Editing a minibinder against a bacterial ADP-ribose-binding protein

Target, a bacterial ADP-ribose-binding protein or one domain of it: MRMVSGNLWDYLEQCPVVITTGGQLNRRGHCSMPRGCAAQARQRFPHLPAQLGALIRQHGNHVFVLDHQIIAFPIENGPMEPPDLGILKRSTRELVELTDQHQWPQVVLPRPGCGSGGLEWPVVRSILERSLDSRFLIVDSQNPADTGETP

Starting binder, 69 residues: NIFQDPRFLARARRYLSPEDFREFMAKANKYAGKAAEIRAAGGEPTPEQRAALRRYENLKKQYEFINSQ

Computed backbone of the complex, before any changes:
């Protein structure tokens, strides 16, 4: 995997863009997308919570392709739960499988779980590096509000 | 301090690159120290102290993850 500075959303419509997500649905069946890059995706595309919610309801809390080539990447199961490294490891494997299936030459992602989620990058990096190859670009934001990553 | 256990250190050195090991251990030791200071001080933790304790709890989960590898 490769590292760059920048804004995750500058890659929109150029290649798939990963957002970190949880598995909680509200009473209307919409996925909670309350903070970080998930909230930014919701603000840009208000239909995404319903789209993701339907996929989670039908298939469980997994990696999915959404509209605009946005990729949901689970890091937690429910509300009030911290990010789970086991879920992150599973989502990393599923992301690679999806990338192979679609033959994407590049996929961009944030540092998963390292913003408001409180995971330390060294451990997250070790999980990602074991699975992600040169197709995967980690975008390190200068503005934590844009990606949900801390400075 | 659980992060100074020799068995954990051996696993962490094997699992993490040298740079990642140094970075993780710096954070782990910092927040282990903060958690100990907060416990020793007693009383109701401030919002800043609660954030530090939460960071420490997340580091403990990562310790458990590394030990399971």
């Amino acid at each position: 995997m490769r590292m760059v500075s920048g804004n995750l959303w500058d890659y929109l419509e150029q290649c798939p863009v990963v957002i970190t997500t949880g598995g909680q649905l509200n009473r209307r069946g919409h996925c909670s997308m309350p903070r970080g890059c998930a909230a930014q995706a919701r603000q840009r595309f208000p239909h995404l919570p319903a789209q993701l919610g339907a996929l989670i309801r039908q298939h469980g809390n997994h990696v999915f392709v959404l509209d605009h080539q946005i990729i949901a990447f689970p890091i937690e199961n429910g509300p009030m739960e911290p990010p789970d490294l086991g879920i992150l490891k599973r989502s990393t494997r599923e992301l690679v499988e999806l990338t192979d299936q679609h033959q994407w030459p590049q996929v961009v992602l944030p540092r998963p779980g390292c913003g408001s989620g409180g995971l330390e990058w060294p451990v997250v990096r070790s999980i990602l590096e074991r699975s992600l190859d040169s197709r995967f670009l980690i975008v390190d934001s200068q503005n934590p509000a844009d990606t949900g990553e801390t400075p | 301090n659980i992060f100074q256990d020799p068995r954990f250190l051996a696993r962490a050195r094997r699992y993490l690159s040298p740079e990642d090991f140094r970075e993780f251990m710096a954070k782990a030791n910092k927040y282990a120290g903060k958690a100990a200071e907060i416990r020793a001080a007693g009383g109701e933790p401030t919002p800043e102290q609660r954030a530090a304790l939460r960071r420490y709890e997340n580091l403990k989960k990562q310790y458990e993850f590394i030990n399971s590898q």

The target's site includes a loop, Gly118 to Glu120, the helix from Pro122 to Arg130, and a helical patch around Leu85 and Lys89. The starting binder meets it with Tyr15 in its first helix, Leu16 in the following loop, and residues along its second and third helices. All structures and binding outcomes here are computed, not measured.

Each round edits the baseline, the best design so far. Edits always belong to the binder, and residues numbered above 69 to the target.

Round 1. What would you expect from E19W?

Result: Expect roughly unchanged binding. Glu19, in the binder's second helix, only grazes the target's Arg125, and tryptophan finds no lasting contact. A large ring seems to offer little without a surface to cover. The baseline stays.

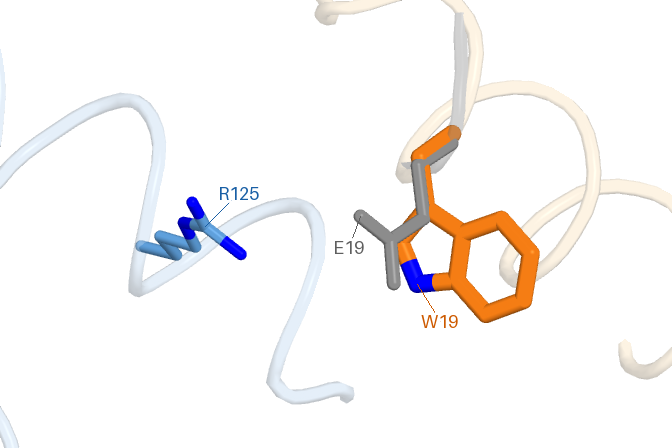
E19W near Arg125, with the old side chain gray, the new one orange and target residues blue. Each close-up shows one of several predicted models, with close polar atoms joined by dashes; only those that persist from model to model count as bonds in the text.

Round 2. How is binding affected by D20G with F24R?

Result: Very negatively, in the prediction. In the second helix, Asp20 rests on the target's Pro122 and forms a salt bridge with Arg125, while Phe24 covers Glu120 and Val123. The variant cannot be placed reliably. Glycine can loosen a helix, and arginine is a poor substitute for a nonpolar ring, so either edit could be responsible. Both are dropped.

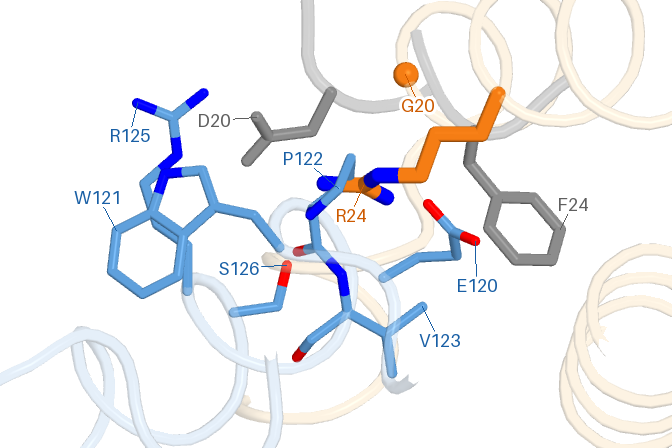
D20G and F24R overlaid near the target's Glu120, Pro122, Val123 and Arg125.

Round 3. Is complex formation favoured or disfavoured by K27T?

Result: Favoured, as modelled. Lys27, in the second helix, lies against the target's Glu120 and forms a salt bridge with it, whereas threonine hardly reaches it. Elsewhere, the binder's Glu19 gains a salt bridge to Arg125 and Asp20 a hydrogen bond to Ser126, while Lys61 leaves Pro82 and Gln62 leaves Val123. A shorter side chain may let the helix settle more comfortably. K27T joins the baseline.

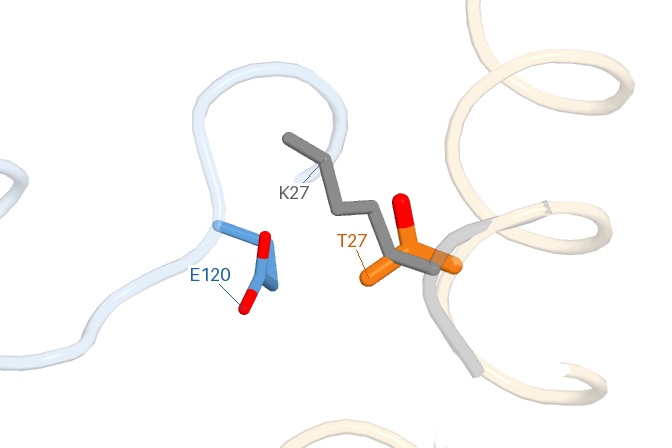
K27T beside the target's Glu120.

Round 4. What would you expect if T27Y and Q62R were applied together?

Result: Expect much weaker binding. Thr27 only brushes the target's Glu120, but Gln62, in the third helix, nestles against Leu85, Leu119 and Glu120 and hydrogen-bonds to the Glu120 backbone. No dependable binding position emerges for the variant. Both replacements are larger and may crowd the loop, though their effects cannot be separated. Neither is kept.

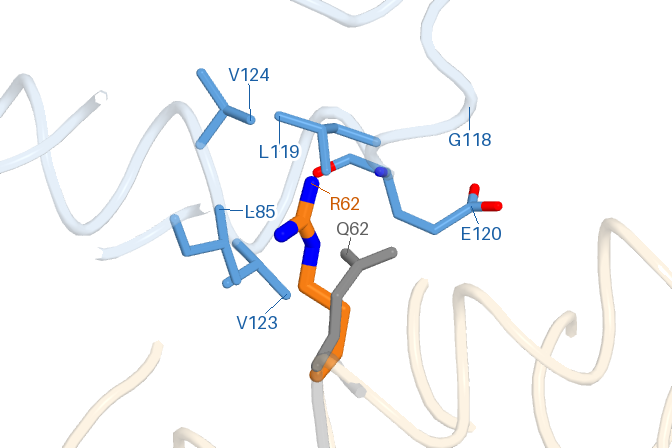
Q62R overlaid near the target's Leu85, Leu119, Glu120 and Val123.

Round 5. How is binding affected by L16Q?

Result: The predicted effect is strongly negative. Leu16, in the loop after the first helix, lightly touches the target's Pro122, Val123 and Ser126. With glutamine, the binder's placement becomes uncertain. Such light contacts hardly explain the loss, so leucine's nonpolar bulk may also support the binder's own shape. Leu16 stays.

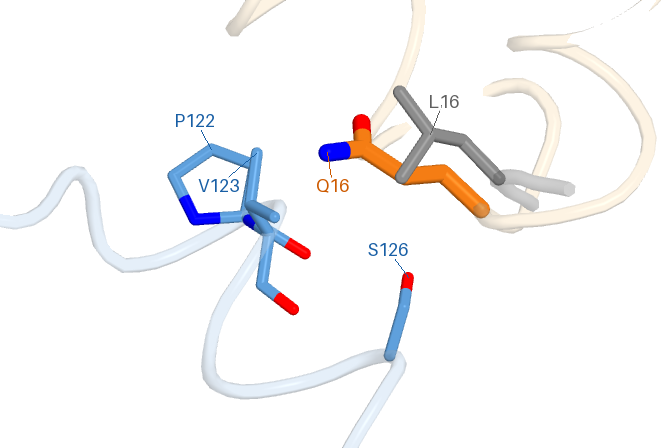
L16Q overlaid near the target's Pro122, Val123 and Ser126.

Round 6. Does Q62L favour or disfavour the complex?

Result: It is predicted to disfavour it. Leucine keeps contact with the target's Leu85 and Glu120 and trades Leu119 for Val123, but it cannot hydrogen-bond to the Glu120 backbone. The position seems to need a polar tip that fits the loop, even among nonpolar neighbours. Gln62 stays.

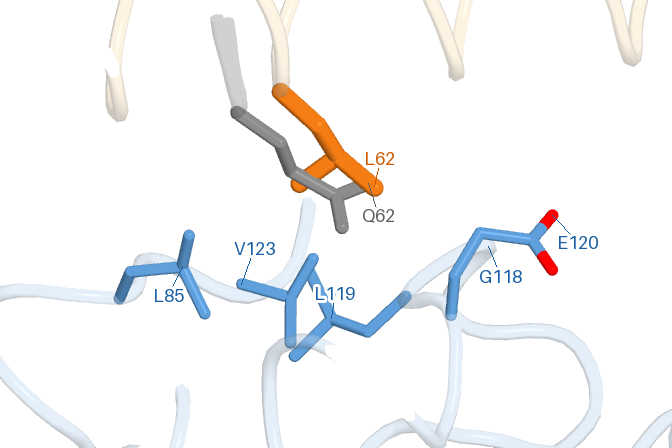
Q62L among the target's Leu85, Leu119, Glu120 and Val123.

Round 7. What would you expect from D20Y?

Result: Expect weaker binding. Tyrosine keeps aspartate's contact with the target's Pro122, and it lies along Arg125 and hydrogen-bonds to it. Gone are the salt bridge, the bond to Ser126 and the unfavourable closeness to negative Glu129. The binder's Glu19 also loses Arg125, while Leu16 settles onto Val123. The ring may be too bulky between these helices, and the edit is dropped.

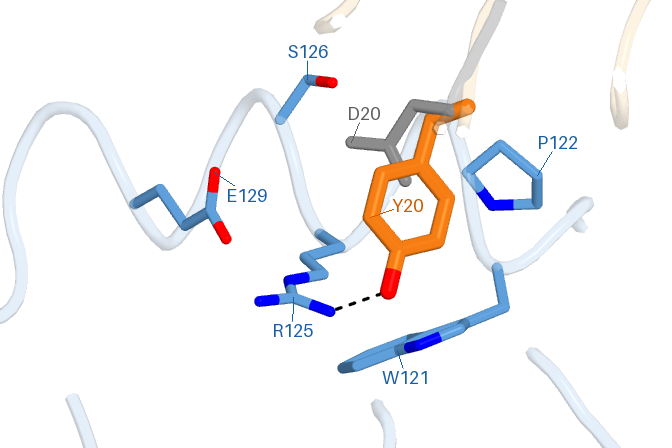
D20Y near the target's Pro122, Arg125, Ser126 and Glu129.

Round 8. How is binding affected by Q62W?

Result: Very negatively, according to the model. The binder takes up a different position, with Trp62 against the target's Gln24, Ser32, Pro34 and Pro79. Glutamine's contacts with Leu85 and the loop are lost, probably because the double ring cannot fit where the slim amide does. The baseline stays.

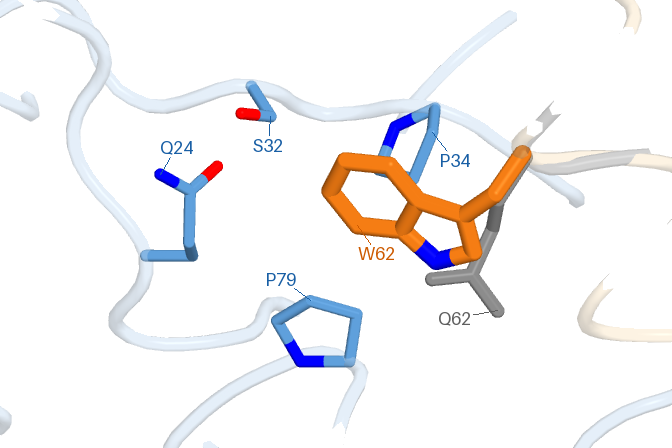
Q62W, with the binders superimposed, near the target's Gln24, Ser32, Pro34 and Pro79.

Round 9. Is complex formation favoured or disfavoured by N58S?

Result: The prediction is that it is favoured. Asn58, in the third helix, only skims the target's Gly117 and Gly118. Serine hydrogen-bonds to the Gly118 backbone, and the binder's Gln62 gains a bond there too. Glycine leaves its backbone accessible, and a short polar side chain plausibly allows a closer approach. N58S is carried forward.

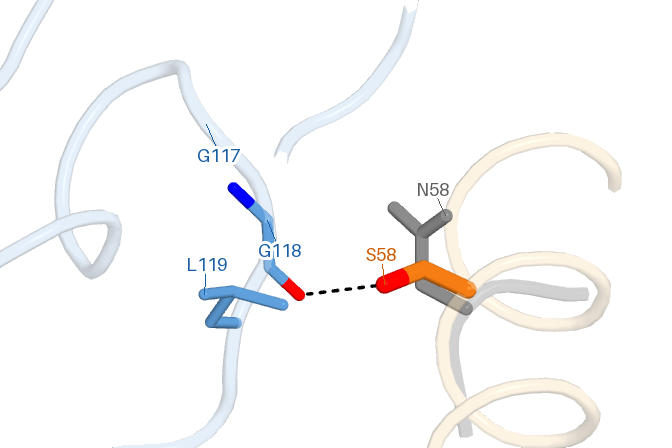
N58S beside the target's Gly117, Gly118 and Leu119.

Round 10. What would you expect from T46N with E48R?

Result: Expect about the same binding. Position 46 sits in a binder loop and position 48 early in the third helix. Neither keeps contact with the target before or after, which probably explains why even a charge reversal goes unnoticed. Neither edit is kept.

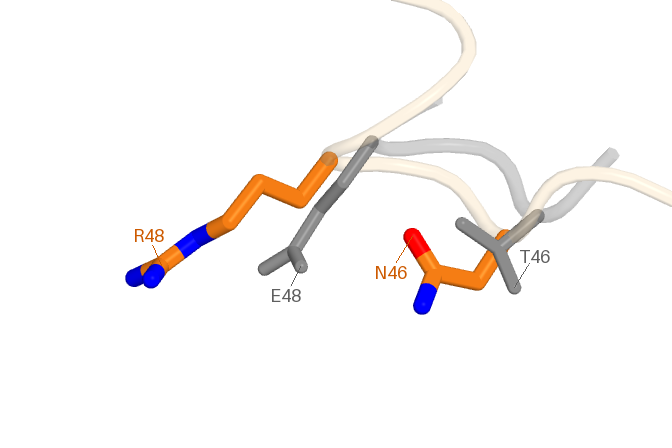
T46N and E48R, with no target residue close enough to draw.

Round 11. How is binding affected by L59Y?

Result: Predicted binding falls sharply. Leu59, in the third helix, rests against the target's Glu120, whose carbon stem can pair with a nonpolar neighbour. The tyrosine variant has no reliable placement. Its longer, rigid ring may crowd Glu120 or the binder's own helices. Leu59 stays.

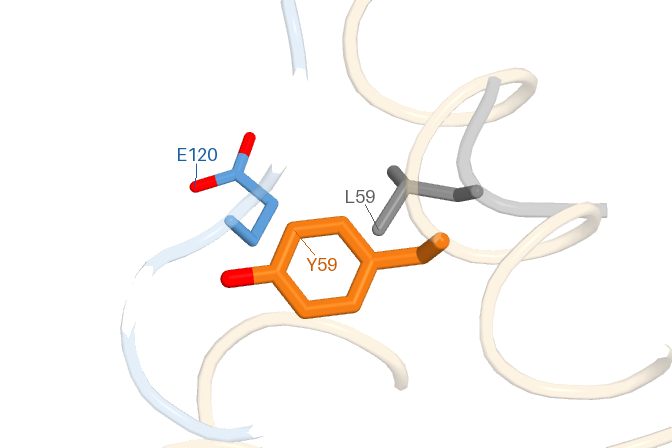
L59Y beside the target's Glu120.

Round 12. With Ser58 now in place, does D20Y favour or disfavour the complex?

Result: It strongly disfavours it, as modelled. Tyrosine again gives up aspartate's salt bridge, lies on the target's Pro122 and Arg125, and hydrogen-bonds to Arg125. The binder's Leu16 gains contact with Val123, and Phe24 with Pro122. These contacts do not explain so large a loss, but the ring has now fared poorly on two baselines. Asp20 stays.

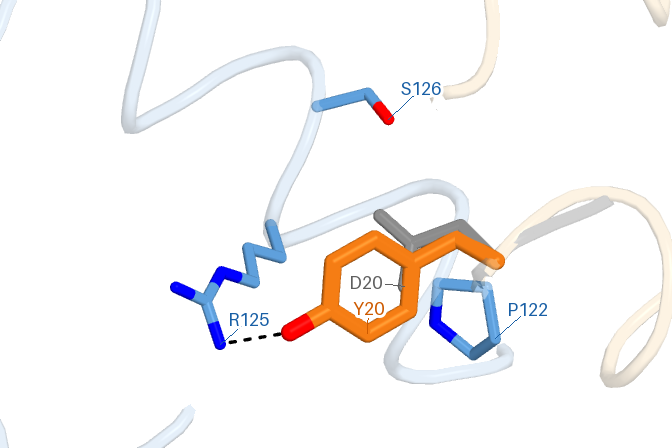
D20Y near the target's Pro122, Arg125 and Ser126.

Round 13. What would you expect from T27A?

Result: Expect little change in binding. Alanine sits against the target's Glu120, which threonine only brushes. Their similar showing suggests that shortness matters more here than threonine's hydroxyl. The baseline keeps Thr27.

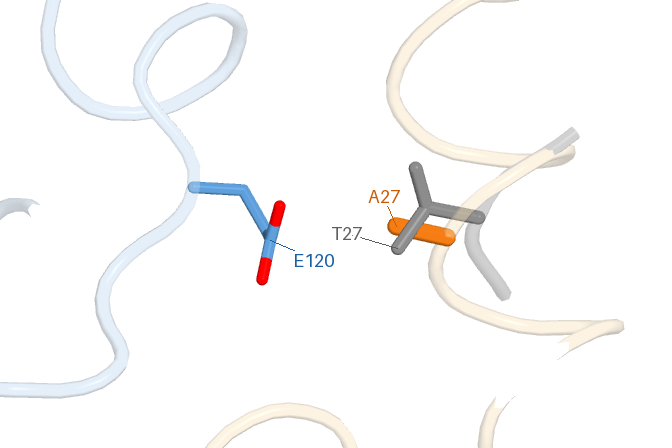
T27A beside the target's Glu120.

Round 14. How is binding affected by S58Y?

Result: The model predicts a large loss. Serine's hydrogen bond to the target's Gly118 disappears, and the binder shifts, with Tyr58 against Met80, Glu81, Pro82, Pro83 and Gly117. Tyrosine also has a hydroxyl, but carries it on a ring that is probably too long for this close approach. Ser58 stays.

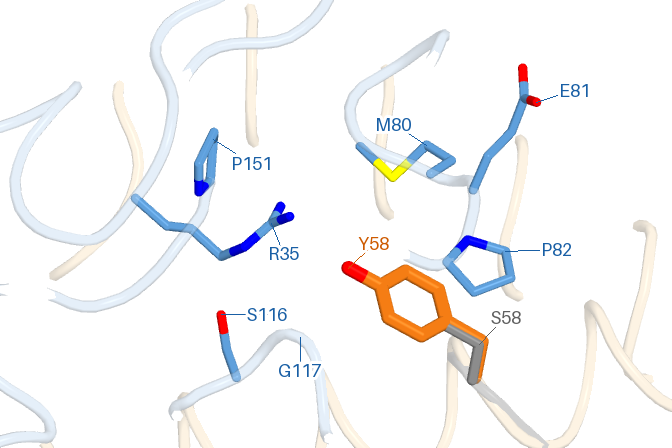
S58Y, with the binders superimposed, near the target's Met80, Glu81, Pro82 and Gly117.

Round 15. Is complex formation favoured or disfavoured by F65W?

Result: Favoured, in the prediction. Phe65, late in the third helix, lies on the target's Leu85, Lys89 and Ile127, and tryptophan covers Leu85, Val123 and Ile127. The binder's Phe24 gains contact with Pro122, though Gln69 loses its hydrogen bond to Lys89. This nonpolar patch appears broad enough to reward a larger ring. F65W joins the baseline.

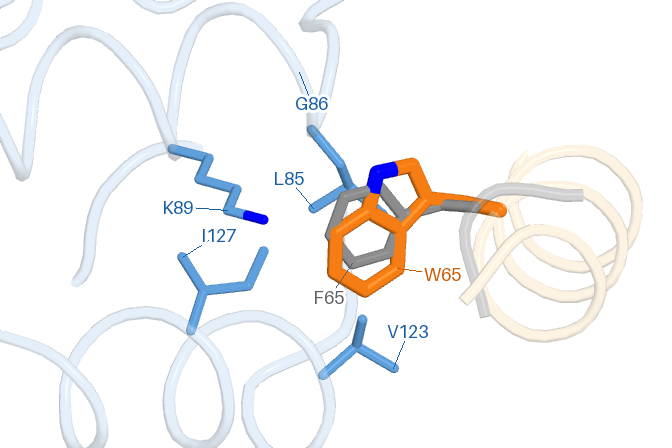
F65W near the target's Leu85, Lys89, Val123 and Ile127.

Round 16. What would you expect from L16A?

Result: Expect far weaker binding. Leucine's light touch on the target's Pro122, Val123 and Ser126 is lost, and the binder relocates, putting Ala16 against Met80. Since both polar glutamine and small alanine fare badly, this loop position seems to need size and nonpolar character together. Leu16 stays.

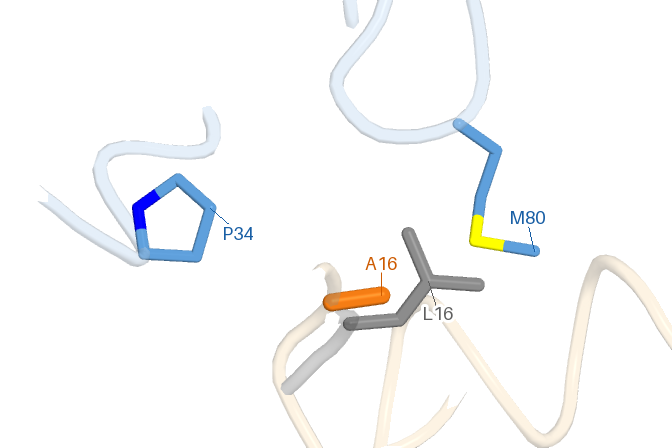
L16A, with the binders superimposed, near the target's Pro34 and Met80.

Round 17. How is binding affected by E19R with Y63F?

Result: Positively, as computed. Where Glu19 grazes the target's Arg125, arginine lies along it despite their shared charge and forms a salt bridge with Glu129. Position 63, in the third helix, has no lasting target contact with either ring. The binder's Ile66 also gains contact with Val123, and Gln69 regains its bond to Lys89. The new salt bridge could help, but so could an internal effect of Phe63, and neither edit is tested alone. Both are carried forward.

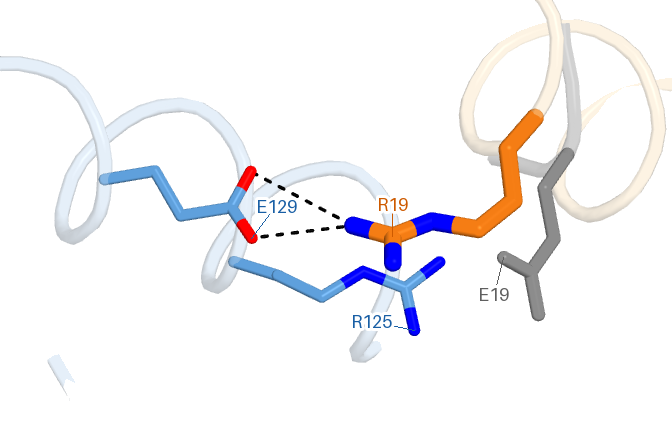
E19R near the target's Arg125 and Glu129.

Round 18. Does D20G alone favour or disfavour the complex?

Result: Neither; predicted binding is about the same. Glycine just brushes the target's Pro122, giving up the salt bridge to Arg125 but also the repulsion from Glu129. The binder's Arg19 loses its contacts, while Tyr15 settles onto Ser126 and Ile127, and Leu16 onto Val123. These changes may offset each other. This points toward F24R as the trouble in round 2, although the baseline has since changed. Asp20 stays.

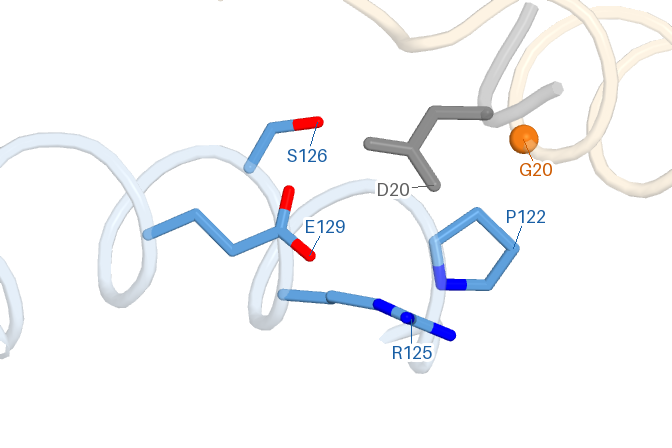
D20G near the target's Pro122, Arg125, Ser126 and Glu129.

Round 19. What would you expect from D20L with Q69E?

Result: Expect roughly unchanged binding. Leu20 lies on the target's Pro122 and Arg125 without aspartate's charge. At the binder's tail, Glu69 turns a hydrogen bond with Lys89 into a salt bridge. The binder's Tyr15 gains Ser126, but Arg19 loses its packing on Arg125 and its bridge to Glu129, and Glu23 its bridge to Arg125. Gains and losses may cancel, and neither edit is kept.

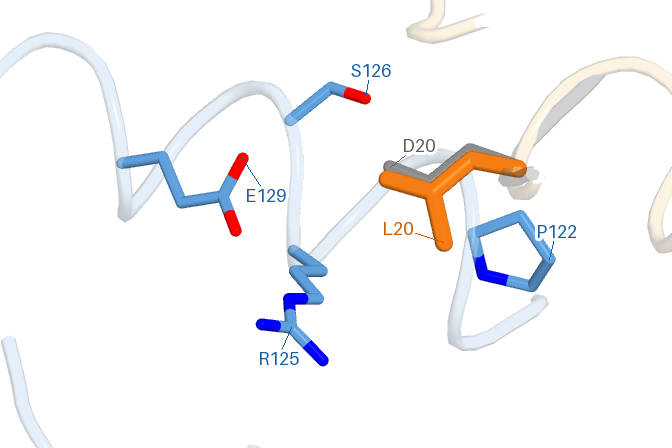
D20L, with the binders superimposed, near the target's Pro122, Arg125, Ser126 and Glu129.

The best design is the baseline from round 17, carrying E19R, K27T, N58S, Y63F and F65W. Its interface is modelled with confidence, and it is predicted to bind far better than the start.

Final binder: NIFQDPRFLARARRYLSPRDFREFMATANKYAGKAAEIRAAGGEPTPEQRAALRRYESLKKQFEWINSQ

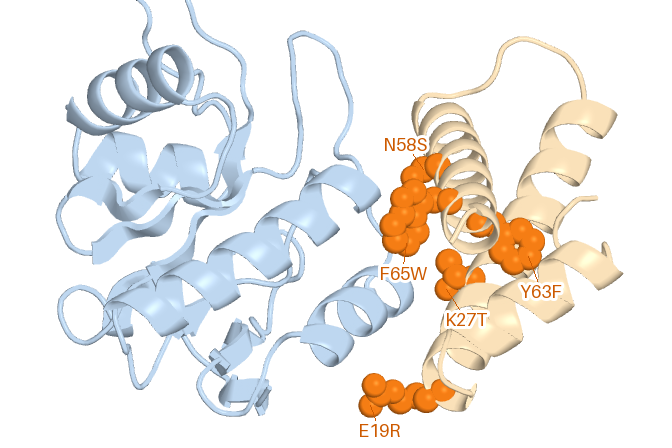
The final complex, with the target pale blue, the binder pale orange and side chains that differ from the start as orange spheres.

At the target's loop, the predictions favour a close polar fit, with the binder's Ser58 and Gln62 bonding to backbone atoms. Around the target's Glu120, they favour a short side chain at binder position 27 and keeping Leu59. The binder's Phe24 and Arg55 also meet Glu120, though neither is tested alone. The nonpolar patch around the target's Leu85 and Ile127 suits a large ring, Trp65, and the binder's Leu16 appears to be needed despite its light contact.

Along the target's helix, the binder's Tyr15 holds Arg130, while Arg19, Asp20 and Glu23 form salt bridges with Glu129 or Arg125. Those bridges look dispensable, since variants lacking some of them are predicted to bind about as well. The predictions argue against tyrosine at binder positions 20, 58 and 59, leucine or tryptophan at 62, and a small or polar replacement at 16.